An arginine in a loop is the most distinctive residue of the site we are looking at, a long, charged side chain that a binder can both pack against and hydrogen-bond to. Nearby, a helical stretch offers serines, a threonine, a histidine and more positive charge. The target is an ArsR family regulatory protein from Thermomonospora umbrina, or possibly one domain of it.

Here is the target: MRELDVRLLEGEELSNQERARRLVPKLKALADEHRVVLALLLAERPRTVKELQEATGLSQTLISHHLKPLREQALVKVMPRGRSNVYALCCEEFGTPVRWLASLAALTPEGAQACCLSEDEEVGPDV

And here is our starting design, a 76-residue minibinder: QPEIDWANFDDESWLALEDYMDDLFELVIGKDSPVYNELDSLFDELYDAAEDGDIATMRRLYDEAVALVEDFLANQ

Predicted complex (target, then binder):
């Protein structure tokens, strides 16, 4: 009985509404070409704003402006170093919404059936 | 405008300052004006001063940036 009750409680998943509520602010934070480039650079290694400036050619102010939404959504973290900041991609917080989006893009069996049937997709006895 | 404790400048002070610097920058983003270029230059120097731990220079540059934006808004 206890193991069944725990299994039933643990089997509950977030509703689609709850998933969307958690995902949308992070998508909004990433919905900018500069912010995606910054995230990709931070995925390589932690960097200061000056190092990001060297990699992008953007001003330090514009980089900091774009890092702000990423930091507010916990997609990046700031690690003070003296009076400067080292920014790093928060792999855990970044990974969760990416994995949710990837399940859409990977076209779960249900999604592939609903959205994308290509002529090359065969149902035949190719076993 | 945030209350910055310049005498005991810490990580919280820097986050508050950086946040307000962005608020000021947003007032001039997309303007065809010398104000955008001048503010961008002041903030670039402020970022360099922050890396050097030069709080006095940070404070001076911040005060100049605020005055620049206030003057810009007054002459709209």
């Amino acid at each position: 009985m206890r193991e069944l009750d725990v299994r039933l409680l643990e089997g509950e998943e977030l509703s689609n509404q709850e998933r969307a509520r958690r995902l949308v602010p992070k998508l909004k934070a990433l919905a900018d070409e500069h912010r995606v480039v910054l995230a990709l650079l931070l995925a390589e290694r932690p960097r200061t704003v000056k190092e990001l400036q060297e990699a992008t050619g953007l001003s330090q102010t514009l980089i900091s402006h774009h890092l702000k939404p990423l930091r507010e959504q916990a997609l990046v973290k700031v690690m003070p170093r003296g009076r400067s900041n080292v920014y790093a991609l928060c792999c855990e917080e970044f990974g969760t919404p990416v994995r949710w989006l990837a399940s859409l893009a990977a076209l779960t069996p249900e999604g592939a059936q609903a959205c994308c049937l290509s002529e090359d997709e065969e149902v035949g006895p190719d076993v | 405008q945030p209350e910055i404790d310049w005498a005991n400048f810490d990580d919280e002070s820097w986050l508050a300052l950086e946040d307000y610097m962005d608020d000021l920058f947003e007032l001039v983003i997309g303007k065809d004006s010398p104000v955008y270029n001048e503010l961008d230059s002041l903030f670039d120097e402020l970022y360099d001063a922050a890396e050097d731990g030069d709080i006095a220079t940070m404070r001076r540059l911040y005060d100049e940036a605020v005055a620049l934006v206030e003057d810009f808004l007054a002459n709209q």

Every structure and every change in binding here comes from computation, with no measurement to confirm it. Mutations are always in the binder, and each mutant is built on and compared with the best design so far, which I call the reference.

## Mutant 1: Y47L

I'd call Y47L a predicted loser for binding. Tyr47, in the binder's second helix, lies against the target's Gln60 and Ser64 and hydrogen-bonds to that serine. Leucine has neither the ring nor the hydroxyl, which may matter here, but the model cannot place this mutant reliably, so the cause is uncertain.

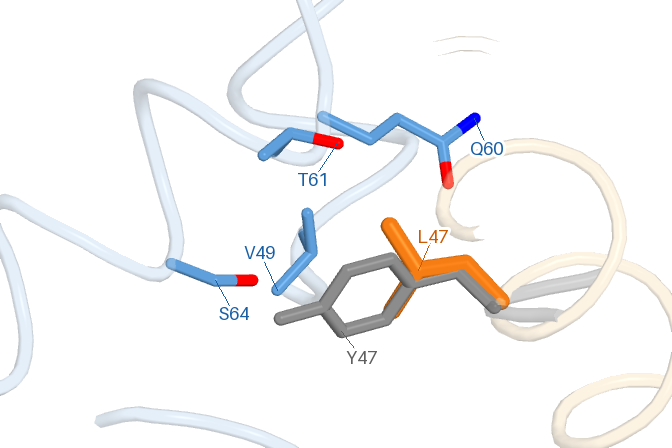
Y47L near the target's Gln60, Thr61 and Ser64, with the old side chain gray, the new one orange and target residues blue. Only one of the repeated predictions is pictured each time, with dashes for its possible hydrogen bonds; some don't hold up in repeat predictions, and the text doesn't count them.

## Mutant 2: F25Y and Y47N

F25Y with Y47N seems, in the prediction, to hurt binding. Phe25, in the binder's first helix, rests on the target's Thr61, Leu62 and His65. It gains a hydroxyl while position 47 loses its ring. Again no trustworthy pose emerges, and I can't divide the blame.

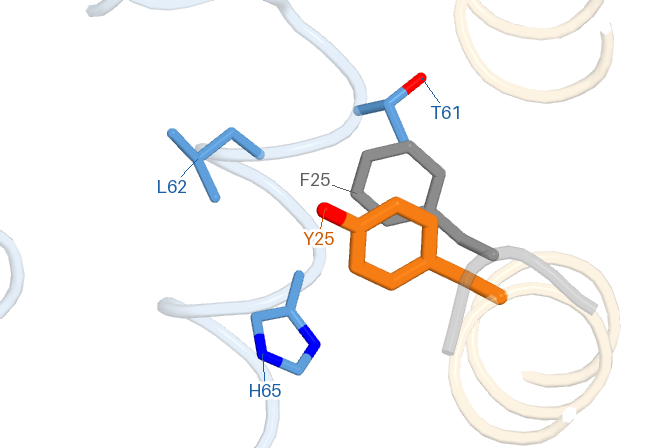
F25Y beside the target's Thr61, Leu62 and His65.

## Mutant 3: E18Q and E45R

Modelling places E18Q with E45R above the reference. The binder's Glu18, in the first helix, hydrogen-bonds to the target's Ser64 and Tyr87, whereas glutamine only grazes the target's Asn85. Position 45, in the second helix, has no lasting contact either way.

Elsewhere, the binder's Trp14 gains packing on the target's Arg83, and its Glu51 a salt bridge to the target's Lys50, while its Asp19 loses a salt bridge and its Tyr47 some packing. The gain may come from this resettling, though neither mutation is tested alone. We carry both forward.

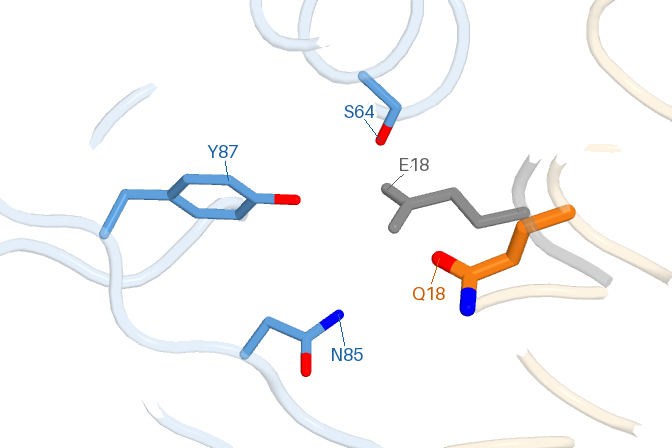
E18Q with the target's Ser64, Asn85 and Tyr87.

## Mutant 4: F9M and D48E

Relative to the reference, F9M with D48E makes the predicted interaction stronger. Methionine, in the binder's opening loop, keeps phenylalanine's packing and backbone hydrogen bond with the target's Arg83. In the second helix, glutamate gives up aspartate's bonds to the target's Lys50 and Gln60, and the binder's Asp44 also loses a bond to Gln60.

The gains lie elsewhere, with the binder's Asp11 settling on the target's Pro80, and its Asp19 and Asp22 on the target's Lys68. The mutated positions don't explain the result themselves. Both mutations join the reference.

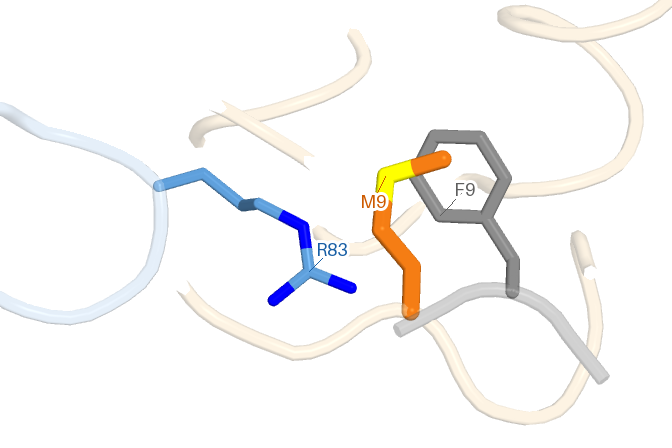
F9M next to the target's Arg83.

## Mutant 5: D44Y and A50Y

With D44Y and A50Y, the complex is predicted to bind far less tightly than the reference. Asp44, in the binder's second helix, hydrogen-bonds to the target's Thr61 and the backbone of Gln60, while tyrosine merely brushes Gln60. Further along, Tyr50 packs on the target's Arg83 as alanine does, but the binder's Met9 and Trp14 lose bonds to that arginine. Two bulky rings probably disturb two snug spots at once.

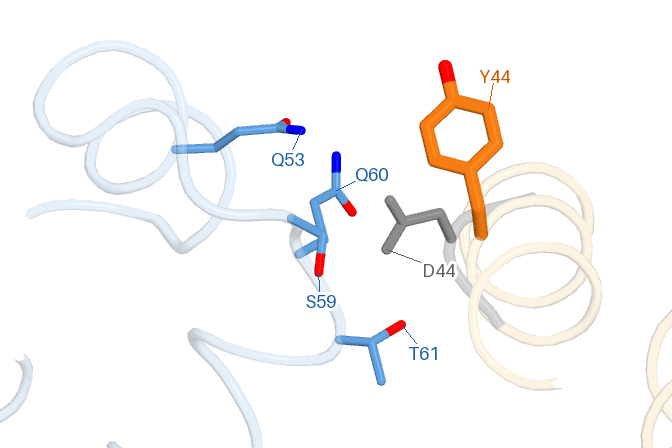
D44Y among the target's Ser59, Gln60 and Thr61.

## Mutant 6: D19E

I'd put D19E on the losing side for predicted binding. The binder's Asp19, in the first helix, forms a salt bridge with the target's Arg71, and has packing and a backbone hydrogen bond with its Lys68. Glutamate bridges to both but loses that close fit, and the binder's Asp40 and Asp44 lose backbone bonds to the target's Thr61. The longer side chain may shift the whole binder, so an extra salt bridge need not pay.

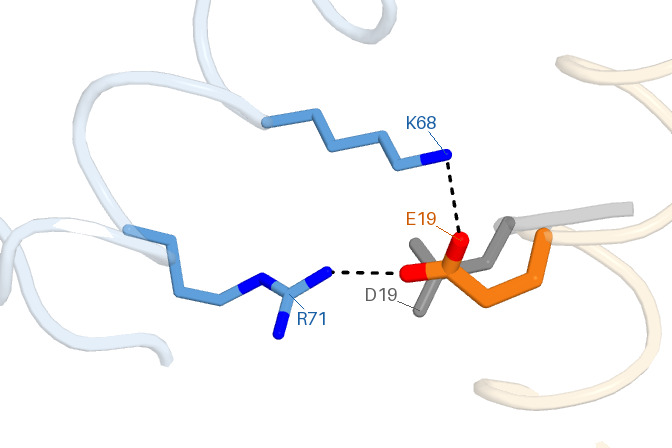
D19E with the target's Lys68 and Arg71.

## Mutant 7: D23K and E51D

D23K with E51D appears to weaken computed binding. In the binder's first helix, Asp23 pairs with the target's Lys68, and lysine, carrying the opposite charge, finds no partner. In the second helix, shortening Glu51 trades its salt bridge with the target's Lys50 for a hydrogen bond to the target's Ser84. The binder's Glu48 picks up the target's Lys50 and Gln60, apparently without making up the loss.

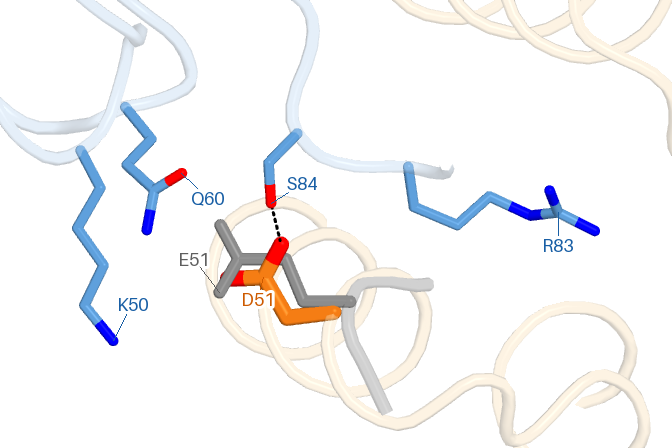
E51D near the target's Lys50, Arg83 and Ser84.

## Mutant 8: Y36F and E51M

The calculation ranks Y36F with E51M below the reference. Tyr36, in the binder's second helix, only skims the target's Leu62, and phenylalanine has no steady contact. Met51 packs on the target's Arg83 and Ser84 but cannot form a salt bridge, and the binder's Glu48 again takes over the target's Lys50. Glutamate may suit position 51 best, though neither replacement is tested alone.

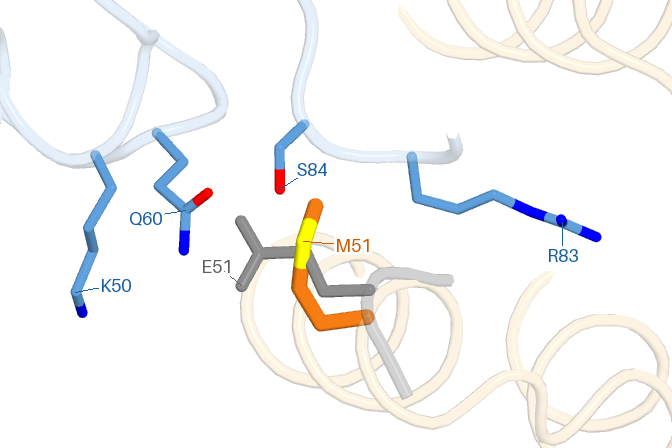
E51M near the target's Lys50, Arg83 and Ser84.

## Mutant 9: D40E

Compared with the reference, D40E strengthens the modelled interaction. The binder's Asp40, in the second helix, hydrogen-bonds to the target's Ser59 and has a backbone bond with its Thr61. Glutamate keeps both and adds packing against both residues, so the extra methylene seems to fill available space. This becomes our reference.

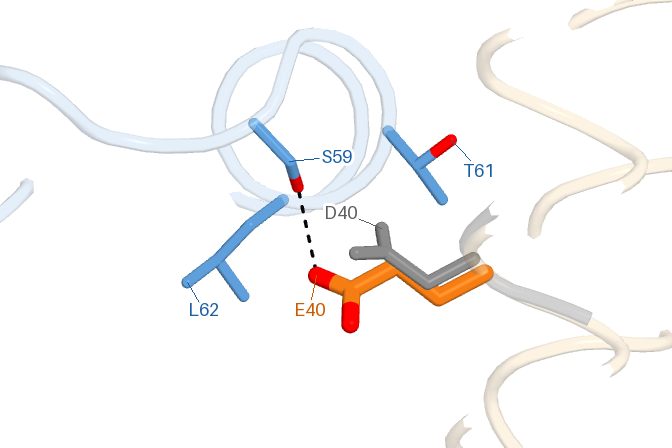
D40E with the target's Ser59, Thr61 and Leu62.

## Mutant 10: A7N

The A7N complex is expected to hold about as tightly as the reference. Position 7 is in the binder's opening loop, where neither alanine nor asparagine makes lasting contact with the target. We keep alanine.

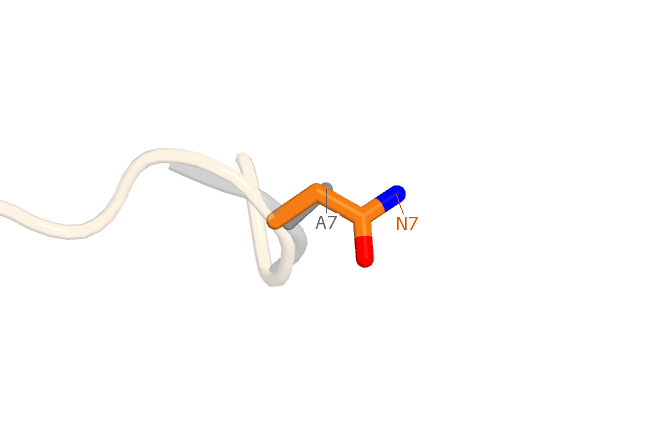
A7N, with no target residue close enough to draw.

## Mutant 11: L15F and E40G

I'd call L15F with E40G a heavy loser in predicted binding. In the binder's first helix, Leu15 leans on the target's Arg71, while phenylalanine moves to the target's Val78. Gly40 keeps only the backbone bond with the target's Thr61, losing the packing and the bond to its Ser59. Glycine also tends to destabilize helices. Either mutation could contribute.

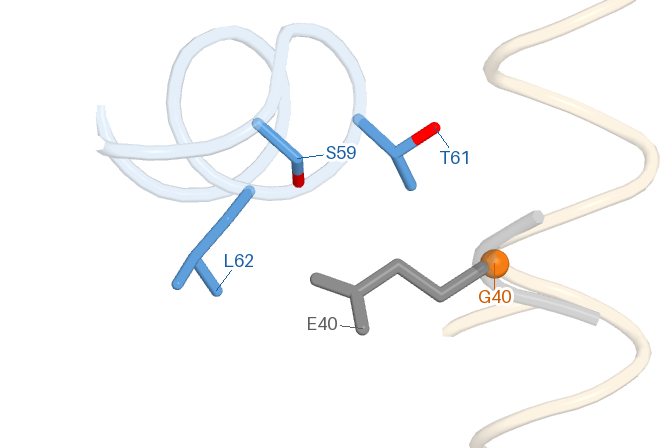
E40G with the target's Ser59, Thr61 and Leu62.

## Mutant 12: A7N and W14E

A7N with W14E looks harmful to binding in the model. Asn7 still makes no contact. Trp14, in the binder's first helix, packs on the target's Arg83 and hydrogen-bonds to its backbone. Glutamate does neither, and the binder's Ala50 loses that arginine too. Since A7N alone is neutral, I suspect the missing tryptophan.

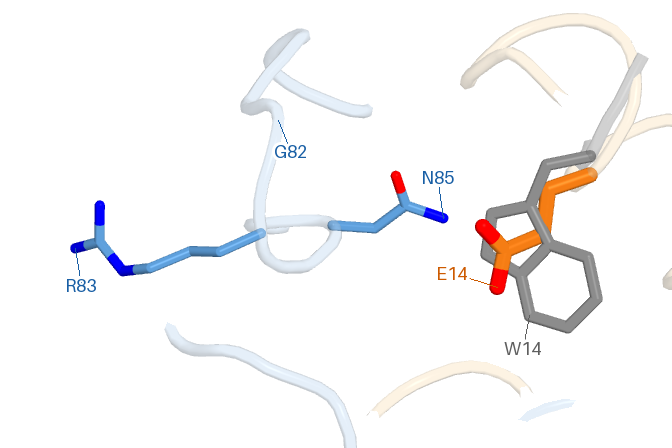
W14E by the target's Gly82, Arg83 and Asn85.

## Mutant 13: A7N and Y47L

Modelling puts A7N with Y47L roughly level with the reference, which we keep. Asn7 stays out of contact, and Leu47 packs on the target's Gln60 while giving up its Ser64. Remember that Y47L fares worse in the starting design. Perhaps the mutations adopted since then make the tyrosine's hydrogen bond dispensable.

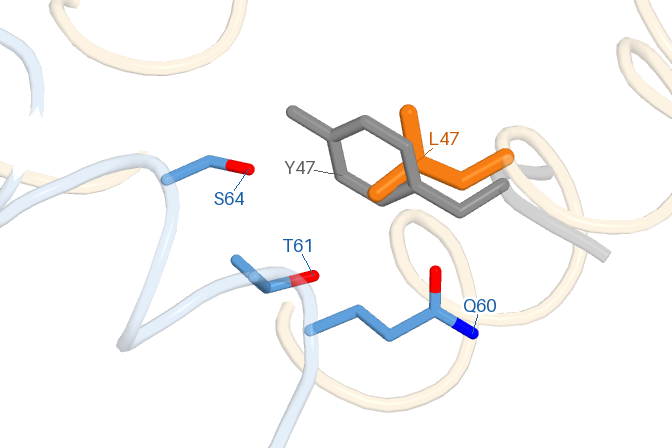
Y47L near the target's Gln60, Thr61 and Ser64.

## Mutant 14: W14E

Against the reference, W14E alone makes the predicted interaction weaker, which isolates the effect. The binder's positions 14 and 50 again lose the target's Arg83, and its Asp19 loses a backbone bond with the target's Lys68. You might expect glutamate to suit an arginine, but this spot seems to favor a broad ring that can also donate a hydrogen bond.

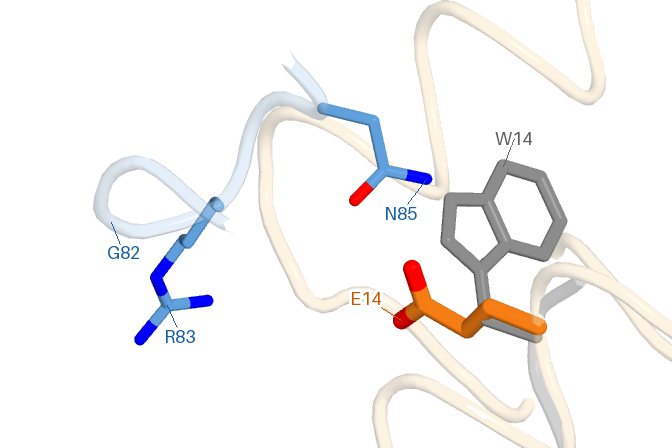
W14E by the target's Gly82, Arg83 and Asn85.

## Mutant 15: L15Y and Y47E

The complex carrying L15Y and Y47E is computed to bind much less tightly than the reference. A larger ring replaces the leucine on the target's Arg71, and a charge replaces the tyrosine on its Gln60 and Ser64. The pose is too uncertain for contacts to tell us why.

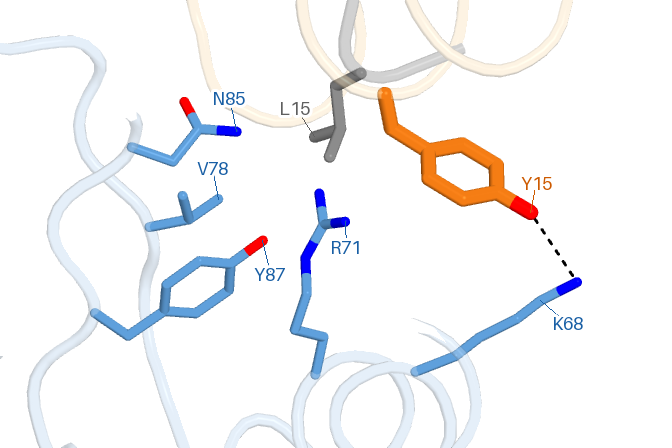
L15Y among the target's Lys68, Arg71, Val78 and Tyr87.

## Mutant 16: F25M and E48K

For predicted binding, I'd call F25M with E48K a loser by a wide margin. The binder's Phe25 spans the target's Thr61 and His65, but methionine reaches only Thr61, and the binder's Glu26 and Ile29 lose His65 as well. The ring may organize this patch. Lys48, like glutamate, scarcely meets the target's Gln60, though its positive charge near the target's Lys50 could add to the cost.

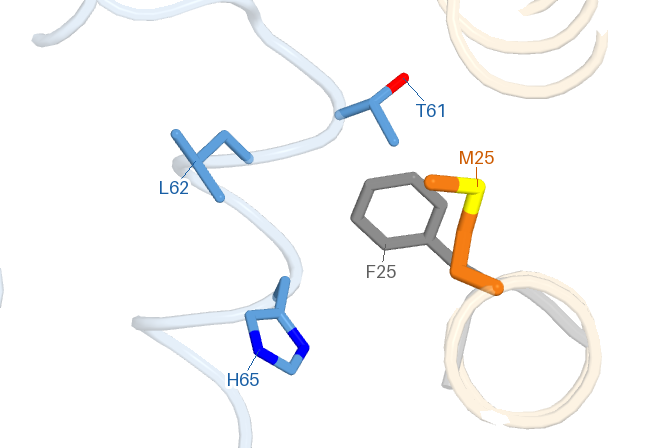
F25M beside the target's Thr61, Leu62 and His65.

## Mutant 17: M9I and Y36I

M9I with Y36I seems to cost binding in the prediction. The binder's Met9 lies against the target's Arg83, which the shorter, branched isoleucine hardly reaches. Ile36 loses tyrosine's faint contact with the target's Leu62, and the binder's Asp19 loses its backbone bond with the target's Lys68. Reach at position 9 may matter, but the two effects aren't separated.

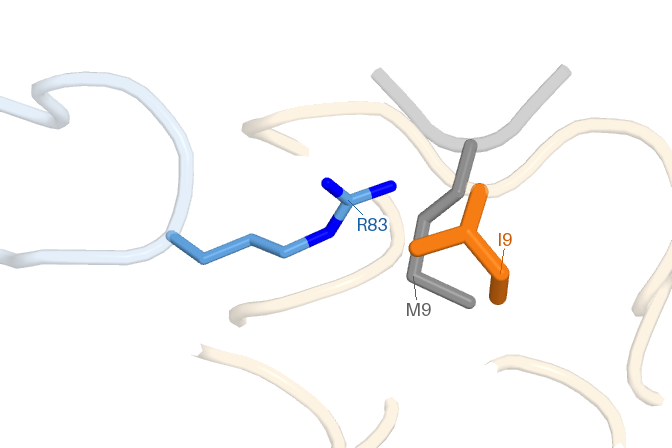
M9I next to the target's Arg83.

## What this target wants

The best design is mutant 9, which carries F9M, E18Q, D40E, E45R and D48E and is predicted to bind far better than the start, with a confidently modelled interface.

Here is its sequence: QPEIDWANMDDESWLALQDYMDDLFELVIGKDSPVYNELESLFDRLYEAAEDGDIATMRRLYDEAVALVEDFLANQ

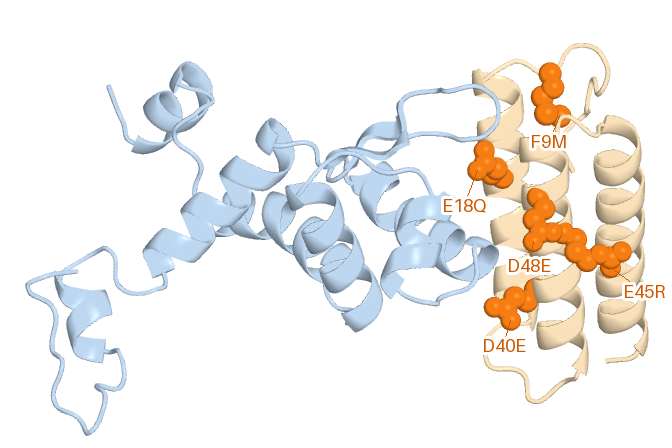
The final complex, with the target pale blue, the binder pale orange and side chains that differ from the start as orange spheres.

Around the target's Arg83, the predictions favor packing over a new opposite charge: tryptophan at binder position 14, supported by methionine at 9 and a small alanine at 50. At the target's Ser59 and Thr61, they favor glutamate at 40 and aspartate at 44. Phenylalanine at 25 covers the target's Thr61 and His65, and tyrosine at 47 meets its Gln60 and Ser64, with leucine tolerated there only in the improved design.

For the target's Lys68 and Arg71, they favor the binder's aspartates at 19, 22 and 23, with leucine at 15. For the target's Lys50, they favor glutamate at 51. Length counts as much as charge, since going from aspartate to glutamate helps in the model at 40 and hurts at 19.

The predictions argue against glutamate at 14 and, from paired mutations only, against rings at 15, 44 and 50, lysine at 23 and 48, methionine at 25 and glycine at 40.